# Editing an antibody Fv against the ribonuclease P protein component

The binder covers a mixed surface on the ribonuclease P protein component from Bacteroidota: a loop between two strands, the end of a neighboring helix, and a stretch near the amino terminus. Exposed hydrophobic side chains lie here among lysines, glutamates and accessible backbone groups.

Target sequence: MSVLKYTFPKEERLKSRKKLQELFSSGKRIYAGPLKLLYVSEPAQAGFVKCGVGANGRYFKKAVDRNRIKRLLREAYRLQQHSLKEHALKQSTNLSVFLLFTGKELPDYGSIYESVEIALQKLLKQLNEVAV

Starting Fv: VH: QVQLVQSGAEVKKPGASVKVSCKASGYEFFSPLLNWMRQAPGQGLEWMGWIHVQFGKATYADKFQGRVTFTLDTSISTAYMELSRLRSDDTAVYYCARIFFTEGGGLKAYWGQGTLVTVSS VL: DVVMTQSPLSLPVTLGQPASISCRSSQSLLSIFGYNWLHWYLQKPGQSPQLLIYLASYRFSGVPDRFSGSGSGTDFTLKISRVEAEDVGVYYCMQNLGNSTTFGQGTKLEIK

This is the structural model for those sequences.
């Protein structure tokens, strides 16, 4: 039984410009189909997760298309975030995560959901493999 | 069930160093963090810092920065706290403690039995 | 640094009567996940501290239900509904939300 909430409020959204710069310059990368996940991790006693989302502006010039992709990513993440939050708490880790859609065509929700699922599973595997 | 067994009491002179050990039944019992605390006679608990097992990184309370070092030897499931340039006000019982979430989501805390370090001339 | 302030520091109580200990922090202990990273420990004479309450209000396994914790943000309370002889010792609140851990000064509970 988890003490974690199943919501994705604004406090859990990655908005820090400084942290975003760190993510894109030196963050670790995971690929799941058209989805790129970037992350950094650091030790902390009361671990947390912040997650940001984006669409590749090179392929999607219209703001309405990018905003739709972002909404799909947020909802898919919201429904699948539990194991990542649990990892952060149990392993005393702060995680900063960014989900970037890099595909060339507008995705449907089902394909986004599956890509997020795979990306998060790969992330958890990689986090559990970090050696002392 | 999980036990942290610390090394025995020590008597030191001012200026010396002390190295306190904390042994567990398996290295997993230091994850994710191992804390170090101390308690001077008749006083309250004071946090000295922690070491994160996965990152291998220590965080020290400001008061001890530069004088304390935490290390782990996972091959023998033992953690160490070394405090240098000892002063008489470093006389205290030193504790290691593991605080962690279980699979069921509850929190547990296991403390070592304590190690008395006496600093006197 | 987060400063933790306990009140009272000395608490003489008649057996069977209730007891209440206050803990105030200089900063909110509410995490972004919505839990307060405030815990209560009892240190009995000659022993290591033992966990009573975690995350402000959750009772640790095996702790009698006469112990309860409440509060959020900066103000927290530990209550004992009926004090027993085995409850004697020093009670500490502890926060570990940030990069550091801090304890309150301790509250010595005695039977009068």
């Amino acid at each position: 039984m988890s003490v974690l909430k199943y919501t994705f409020p604004k406090e859990e959204r990655l908005k820090s410009r400084k942290k975003l710069q760190e993510l894109f310059s030196s963050g670790k990368r995971i690929y799941a189909g058209p989805l790129k996940l970037l992350y950094v991790s650091e030790p902390a006693q009361a671990g947390f997760v912040k997650c940001g989302v984006g669409a590749n502006g090179r392929y999607f010039k219209k703001a309405v298309d990018r905003n739709r992709i972002k909404r799909l990513l947020r909802e898919a993440y919201r429904l699948q975030q539990h194991s990542l939050k649990e990892h952060a708490l149990k392993q005393s880790t702060n995680l900063s995560v960014f989900l970037l859609f890099t595909g060339k065509e507008l995705p449907d929700y089902g394909s986004i959901y599956e890509s997020v699922e795979i990306a998060l599973q790969k992330l958890l595997k990689q986090l559990n493999e970090v050696a002392v | 069930q999980v036990q942290l067994v610390q090394s025995g009491a020590e008597v030191k002179k001012p200026g010396a160093s002390v190295k306190v050990s904390c042994k567990a039944s398996g290295y997993e019992f230091f994850s994710p963090l191992l804390n170090w605390m101390r308690q001077a006679p008749g006083q309250g608990l004071e946090w000295m810092g922690w070491i994160h097992v996965q990152f291998g990184k220590a965080t020290y309370a400001d008061k001890f920065q530069g004088r304390v070092t935490f290390t782990l030897d996972t091959s023998i499931s033992t953690a160490y706290m070394e405090l240098s340039r000892l002063r008489s006000d470093d006389t205290a019982v030193y504790y290691c403690a593991r605080i962690f979430f279980t699979e069921g989501g509850g929190l547990k805390a296991y403390w070592g039995q304590g190690t008395l370090v006496t600093v006197s001339s | 640094d987060v400063v933790m302030t306990q009140s009272p520091l000395s608490l003489p109580v008649t057996l069977g009567q209730p007891a209440s200990i206050s803990c105030r922090s200089s900063q909110s202990l509410l995490s972004i996940f919505g839990y307060n990273w405030l815990h209560w420990y009892l240190q009995k004479p000659g022993q290591s501290p033992q966990l009573l309450i975690y995350l402000a209000s959750y009772r640790f396994s095996g702790v009698p239900d006469r112990f309860s914790g409440s509060g959020s943000g900066t103000d927290f309370t530990l209550k004992i509904s009926r004090v027993e002889a085995e409850d004697v010792g020093v009670y500490y609140c502890m926060q570990n939300l940030g990069n550091s851990t801090t304890f309150g000064q301790g509250t010595k509970l005695e039977i009068k």

All structures and outcomes here are computed predictions, not measurements. Numbering is sequential along each chain and follows no antibody scheme. Each round is compared with the working design, the best so far.

## Round 1: heavy-chain p.Val53Trp

The p.Val53Trp edit reads as a predicted loss for binding. Neither valine nor tryptophan at this CDR-H2 position holds a steady contact with the target. Other binder residues gain contacts with target Gln45, so the contacts do not explain the loss. Valine stays.

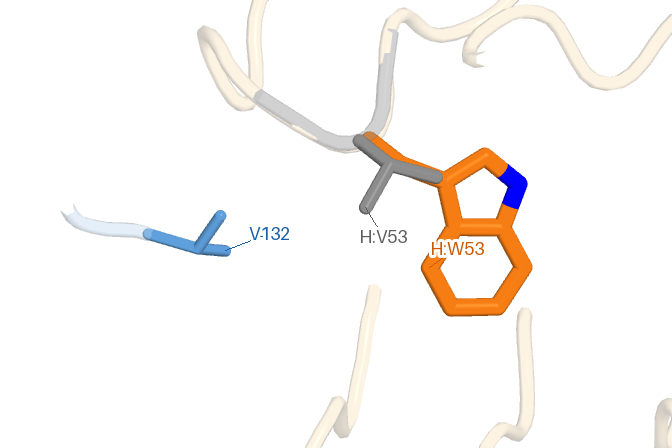
Heavy-chain p.Val53Trp is shown with target Val132, with the old side chain gray, the new one orange and the target blue. In every panel, a dashed line is a polar contact in that particular model; the discussion ignores those that don't recur across predictions.

## Round 2: light-chain p.Trp37Tyr

Against the working design, the predicted binding outcome for p.Trp37Tyr is a wash. The framework tryptophan lies against target Gln45, Ala46 and Leu89, whereas the smaller tyrosine reaches only Ala46. New contacts elsewhere, including heavy-chain Phe101 with target Ala46, may compensate. The edit is not kept.

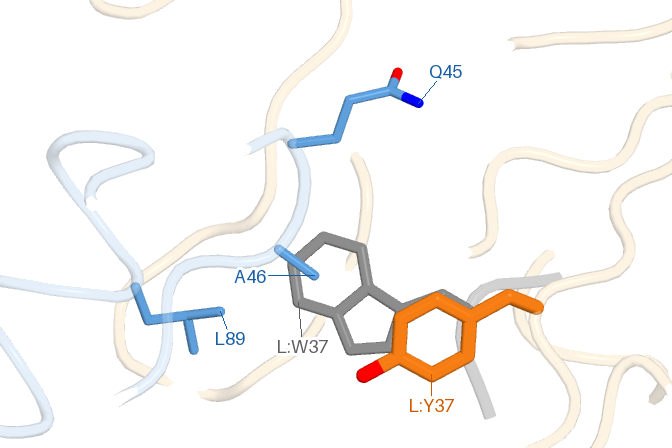
Light-chain p.Trp37Tyr is shown with target Gln45, Ala46 and Leu89.

## Round 3: heavy-chain p.His52Tyr

The p.His52Tyr edit amounts to a large downgrade to predicted binding. In CDR-H2, histidine rests against target Pro43 and Ser92 and hydrogen-bonds to the backbone of Gln91 and Ser92. The tyrosine variant cannot be placed reliably on the target. Its longer ring probably cannot reproduce this close polar fit, and histidine stays.

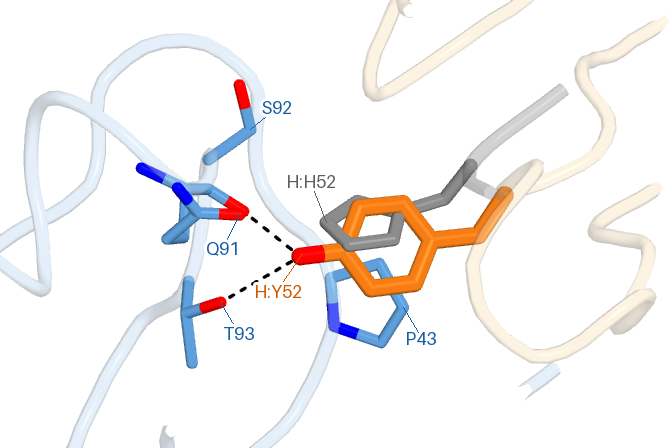
Heavy-chain p.His52Tyr is shown with target Pro43, Gln91, Ser92 and Thr93.

## Round 4: light-chain p.Phe33Tyr

Given p.Phe33Tyr, binding is expected to improve. This CDR-L1 ring keeps target Glu12, Phe48 and Lys85, gives up nonpolar contact with Leu4, Val49 and Leu89, and gains a hydrogen bond to the Val49 backbone. Light-chain Ser31 and Leu97 also meet target Phe48. The added hydroxyl plausibly anchors the ring, and the edit enters the working design.

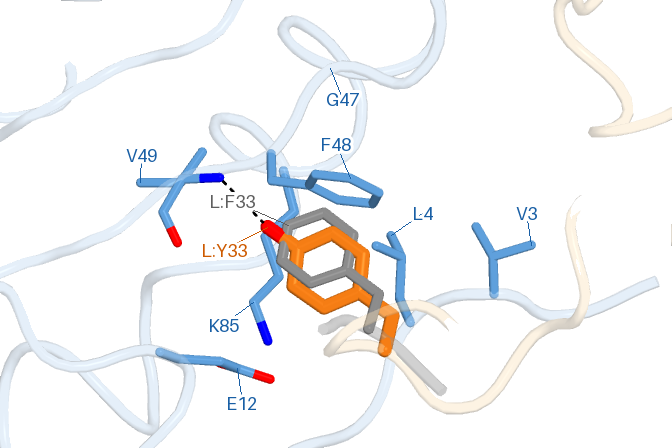
Light-chain p.Phe33Tyr is shown with target Leu4, Glu12, Phe48, Val49 and Lys85.

## Round 5: heavy-chain p.Phe55Asp and light-chain p.Tyr33Trp

Together, p.Phe55Asp and p.Tyr33Trp register as a large predicted loss for binding. Beforehand, heavy-chain Phe55 in CDR-H2 covers target Ser41, Glu42, Pro43 and Thr93, while light-chain Tyr33 bonds to target Val49. Afterward, no dependable arrangement of the complex emerges. Aspartate may repel target Glu42, and tryptophan lacks the hydroxyl, but their effects cannot be separated. Both are dropped.

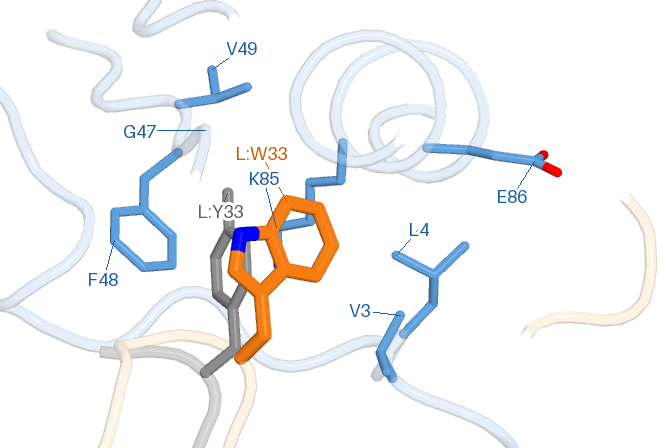
Light-chain p.Tyr33Trp is laid onto the earlier design's pose, with target Phe48, Val49, Lys85 and Glu86.

## Round 6: heavy-chain p.Pro32Glu

Relative to the working design, the computed binding outcome for p.Pro32Glu is a loss. Proline in CDR-H1 sits against target Gln91 and Ser92, while glutamate only grazes Lys90 and Ser92. Light-chain Ser31 and Leu97 also leave target Phe48. A long, charged side chain seems poorly suited to this helix end, and proline stays.

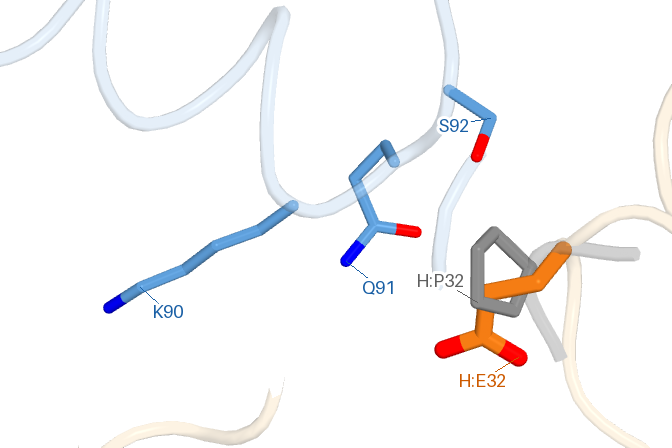
Heavy-chain p.Pro32Glu is shown with target Lys90, Gln91 and Ser92.

## Round 7: heavy-chain p.Phe101Glu

The p.Phe101Glu edit counts as a downgrade to modelled binding. The CDR-H3 phenylalanine contacts target Met1 and Leu89, and glutamate instead lies along Lys90 without a salt bridge. Losing hydrophobic contact at this position is a likely cost, although light-chain Tyr33 now reaches target Leu89. The edit is discarded.

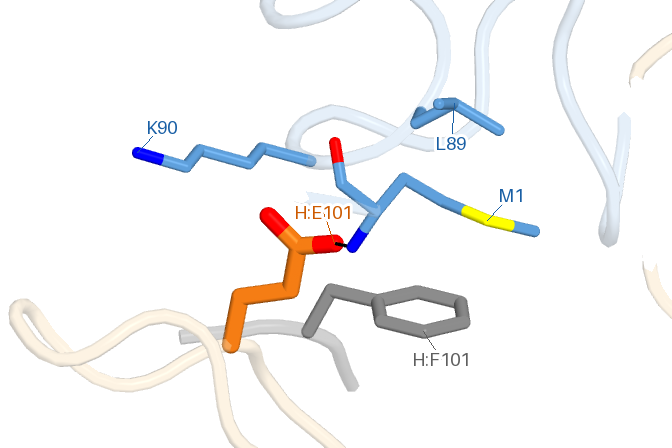
Heavy-chain p.Phe101Glu is shown with target Met1, Leu89 and Lys90.

## Round 8: light-chain p.Tyr58Ile

With p.Tyr58Ile, expected binding is essentially unaltered. The CDR-L2 tyrosine touches target Met1, and isoleucine finds no lasting partner. This contact with the tip of the target chain appears to contribute little. The working design is unchanged.

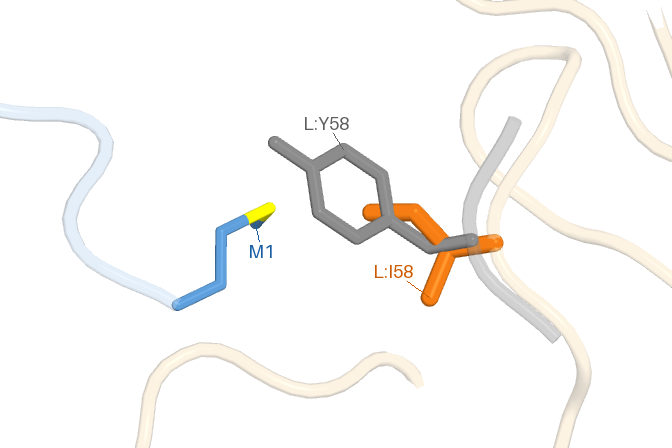
Light-chain p.Tyr58Ile is shown with target Met1.

## Round 9: heavy-chain p.Phe55Val

The p.Phe55Val edit emerges as a large loss for predicted binding. Valine gives up the ring's contacts with target Ser41, Glu42, Pro43 and Thr93 and merely brushes Val132. Heavy-chain His52 also loses its hold on target Ser92. Hydrophobicity alone seems insufficient without the reach and flat face of phenylalanine, which stays.

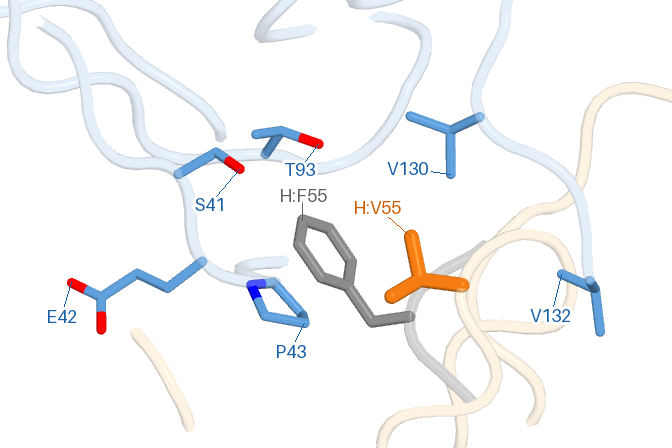
Heavy-chain p.Phe55Val is shown with target Ser41, Glu42, Pro43, Thr93 and Val132.

## Round 10: heavy-chain p.Gln54Gly and p.Thr102Glu, light-chain p.Trp37Phe and p.Tyr58Lys

For these four edits, predicted binding comes out about level with the working design. Heavy-chain Gly54 lacks the glutamine's hydrogen bond to the target Leu127 backbone and its contact with Val130. Heavy-chain position 102 only skims target Lys90 before and after. Light-chain Phe37 keeps target Ala46 and trades Leu89 for Phe48, while light-chain Lys58 exchanges target Met1 for a faint touch on Val3. These positions may be tolerant, or their effects may cancel. None of the edits is kept.

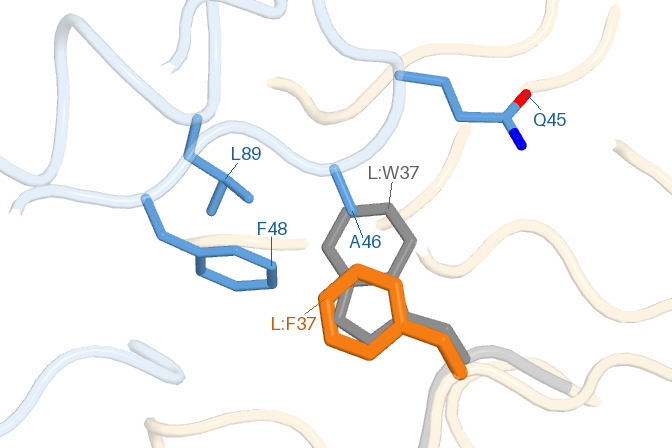
Light-chain p.Trp37Phe is shown with target Gln45, Ala46, Phe48 and Leu89.

## Round 11: heavy-chain p.Pro32Gly and light-chain p.Gly98Asn

The pairing of p.Pro32Gly and p.Gly98Asn can be regarded as neutral for predicted binding. Heavy-chain Gly32 replaces proline's contacts with a backbone hydrogen bond to target Gln91, which also bonds to heavy-chain Ser31 and Gln54. Light-chain position 98 remains at the fringe of target Gln45. Losses elsewhere, including the salt bridge from heavy-chain Glu103 to target Lys90, may offset the new bonds. The pair is set aside.

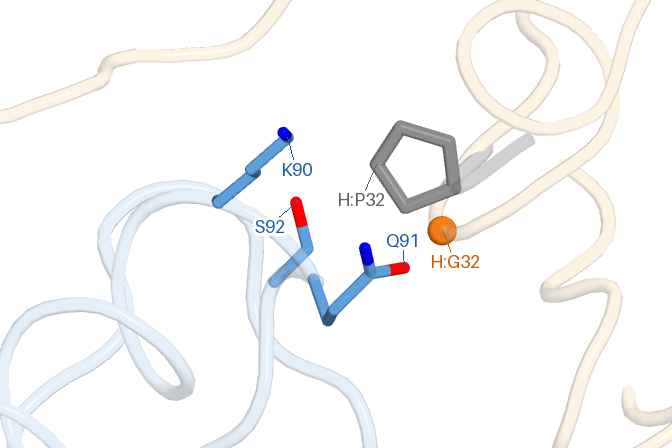
Heavy-chain p.Pro32Gly is shown with target Lys90, Gln91 and Ser92.

## Round 12: heavy-chain p.Pro32Gly, p.Gln54Gly and p.Gly104Leu, light-chain p.Trp37Phe

Given these four edits, binding is expected to stay about the same. Heavy-chain Gly32 only grazes target Gln91 and Ser92, and heavy-chain Gly54 has no steady partner. Heavy-chain position 104 shifts its marginal contact from target Met1 to Ser2, and light-chain Phe37 again swaps target Leu89 for Phe48. A new bond from the light-chain Asn96 backbone to target Gln45 may balance the thinner contacts. Nothing is carried forward.

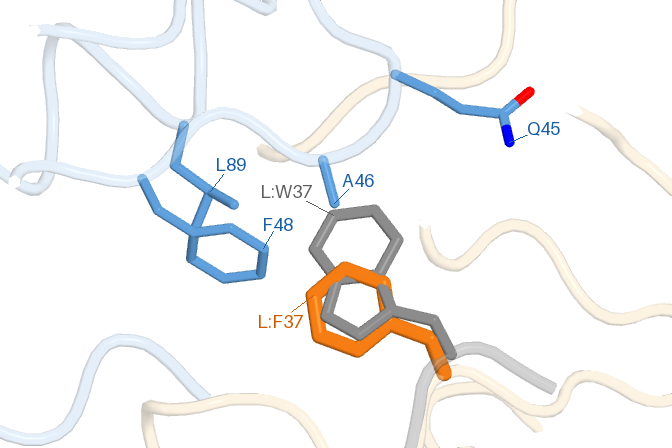
Light-chain p.Trp37Phe is shown with target Gln45, Ala46, Phe48 and Leu89.

## Round 13: heavy-chain p.Gly106Asn and light-chain p.Trp37Met

Taken together, p.Gly106Asn and p.Trp37Met are a predicted gain for binding. Where glycine has no stable contact, heavy-chain Asn106 in CDR-H3 hydrogen-bonds to the backbone of target Met1. Nearby, the heavy-chain Gly104 backbone gains bonds to target Val3 and Glu86. Light-chain Met37 releases target Leu89 but keeps Ala46, which heavy-chain Phe101 now also meets. The slimmer methionine and the new polar link may help CDR-H3 settle, though neither is tested alone. Both join the working design.

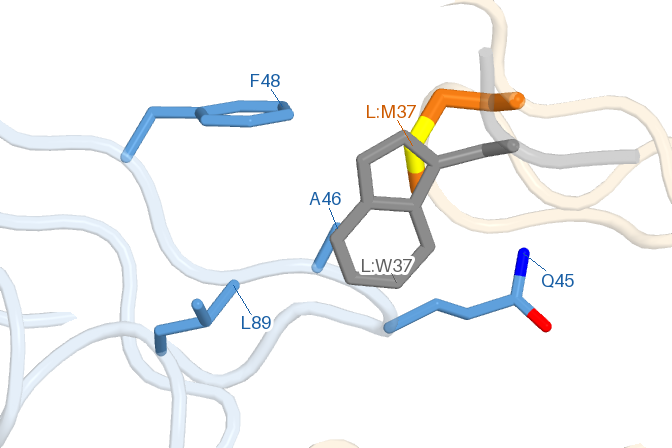
Light-chain p.Trp37Met is shown with target Gln45, Ala46, Phe48 and Leu89.

## Round 14: heavy-chain p.Pro32Gly, p.Leu33Met, p.Phe101Leu and p.Gly104Leu

Compared with the working design, the predicted binding outcome for these four edits is a gain. In CDR-H1, heavy-chain Gly32 bonds through its backbone to target Gln91. The flexible heavy-chain Met33 adds target Pro43 and Ala44 to leucine's contacts with Gln45 and Ser92.

In CDR-H3, heavy-chain Leu101 keeps target Leu89 but loses Ala46. Heavy-chain Leu104 trades glycine's backbone bonds for side-chain contact with target Ser2 and Leu4. Heavy-chain Ser31, Gln54 and Arg98 gain hydrogen bonds to target Gln91, Ala131 and Lys90, respectively. Broader nonpolar coverage and these bonds may explain the gain, but no single edit can be credited. All four are kept.

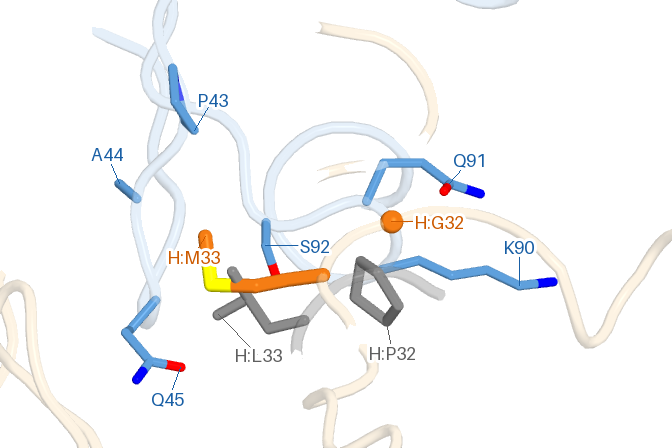
Heavy-chain p.Leu33Met and p.Pro32Gly are shown with target Pro43, Ala44, Gln45, Lys90, Gln91 and Ser92.

## The resulting design

The round 14 design is the best overall, with a confidently modelled interface and far better predicted binding than the start. It carries heavy-chain p.Pro32Gly, p.Leu33Met, p.Phe101Leu, p.Gly104Leu and p.Gly106Asn, plus light-chain p.Phe33Tyr and p.Trp37Met.

Final Fv: VH: QVQLVQSGAEVKKPGASVKVSCKASGYEFFSGMLNWMRQAPGQGLEWMGWIHVQFGKATYADKFQGRVTFTLDTSISTAYMELSRLRSDDTAVYYCARIFLTELGNLKAYWGQGTLVTVSS VL: DVVMTQSPLSLPVTLGQPASISCRSSQSLLSIYGYNMLHWYLQKPGQSPQLLIYLASYRFSGVPDRFSGSGSGTDFTLKISRVEAEDVGVYYCMQNLGNSTTFGQGTKLEIK

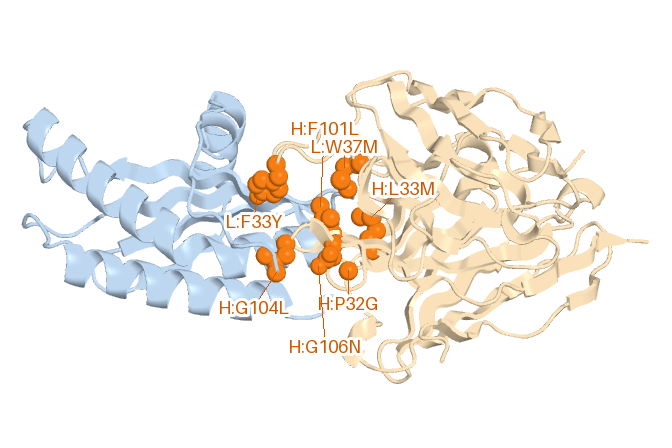
The final complex is shown with the target pale blue, the binder pale orange and the side chains that differ from the start as orange spheres.

## What this target wants from a binder

The predictions favor rings that fit the surface closely. Heavy-chain position 55 suits a phenylalanine across target Ser41 to Pro43, and heavy-chain position 52 a compact histidine bonding to the backbone of target Gln91 and Ser92. Light-chain position 33 suits a tyrosine that meets target Phe48 and bonds to the Val49 backbone.

Around these, the predictions favor a hydrophobic side chain at heavy-chain position 101, against target Leu89. Heavy-chain Gly32, Met33, Leu101, Leu104 and Asn106 and light-chain Met37 are supported only in combination. Heavy-chain Glu103 ends in a salt bridge with target Lys85, although its contribution is untested.

The predictions argue against tyrosine at heavy-chain position 52, tryptophan at 53, a short side chain at 55, and glutamate at 32 or 101, even with target Lys90 nearby. Light-chain positions 37 and 58 appear more forgiving.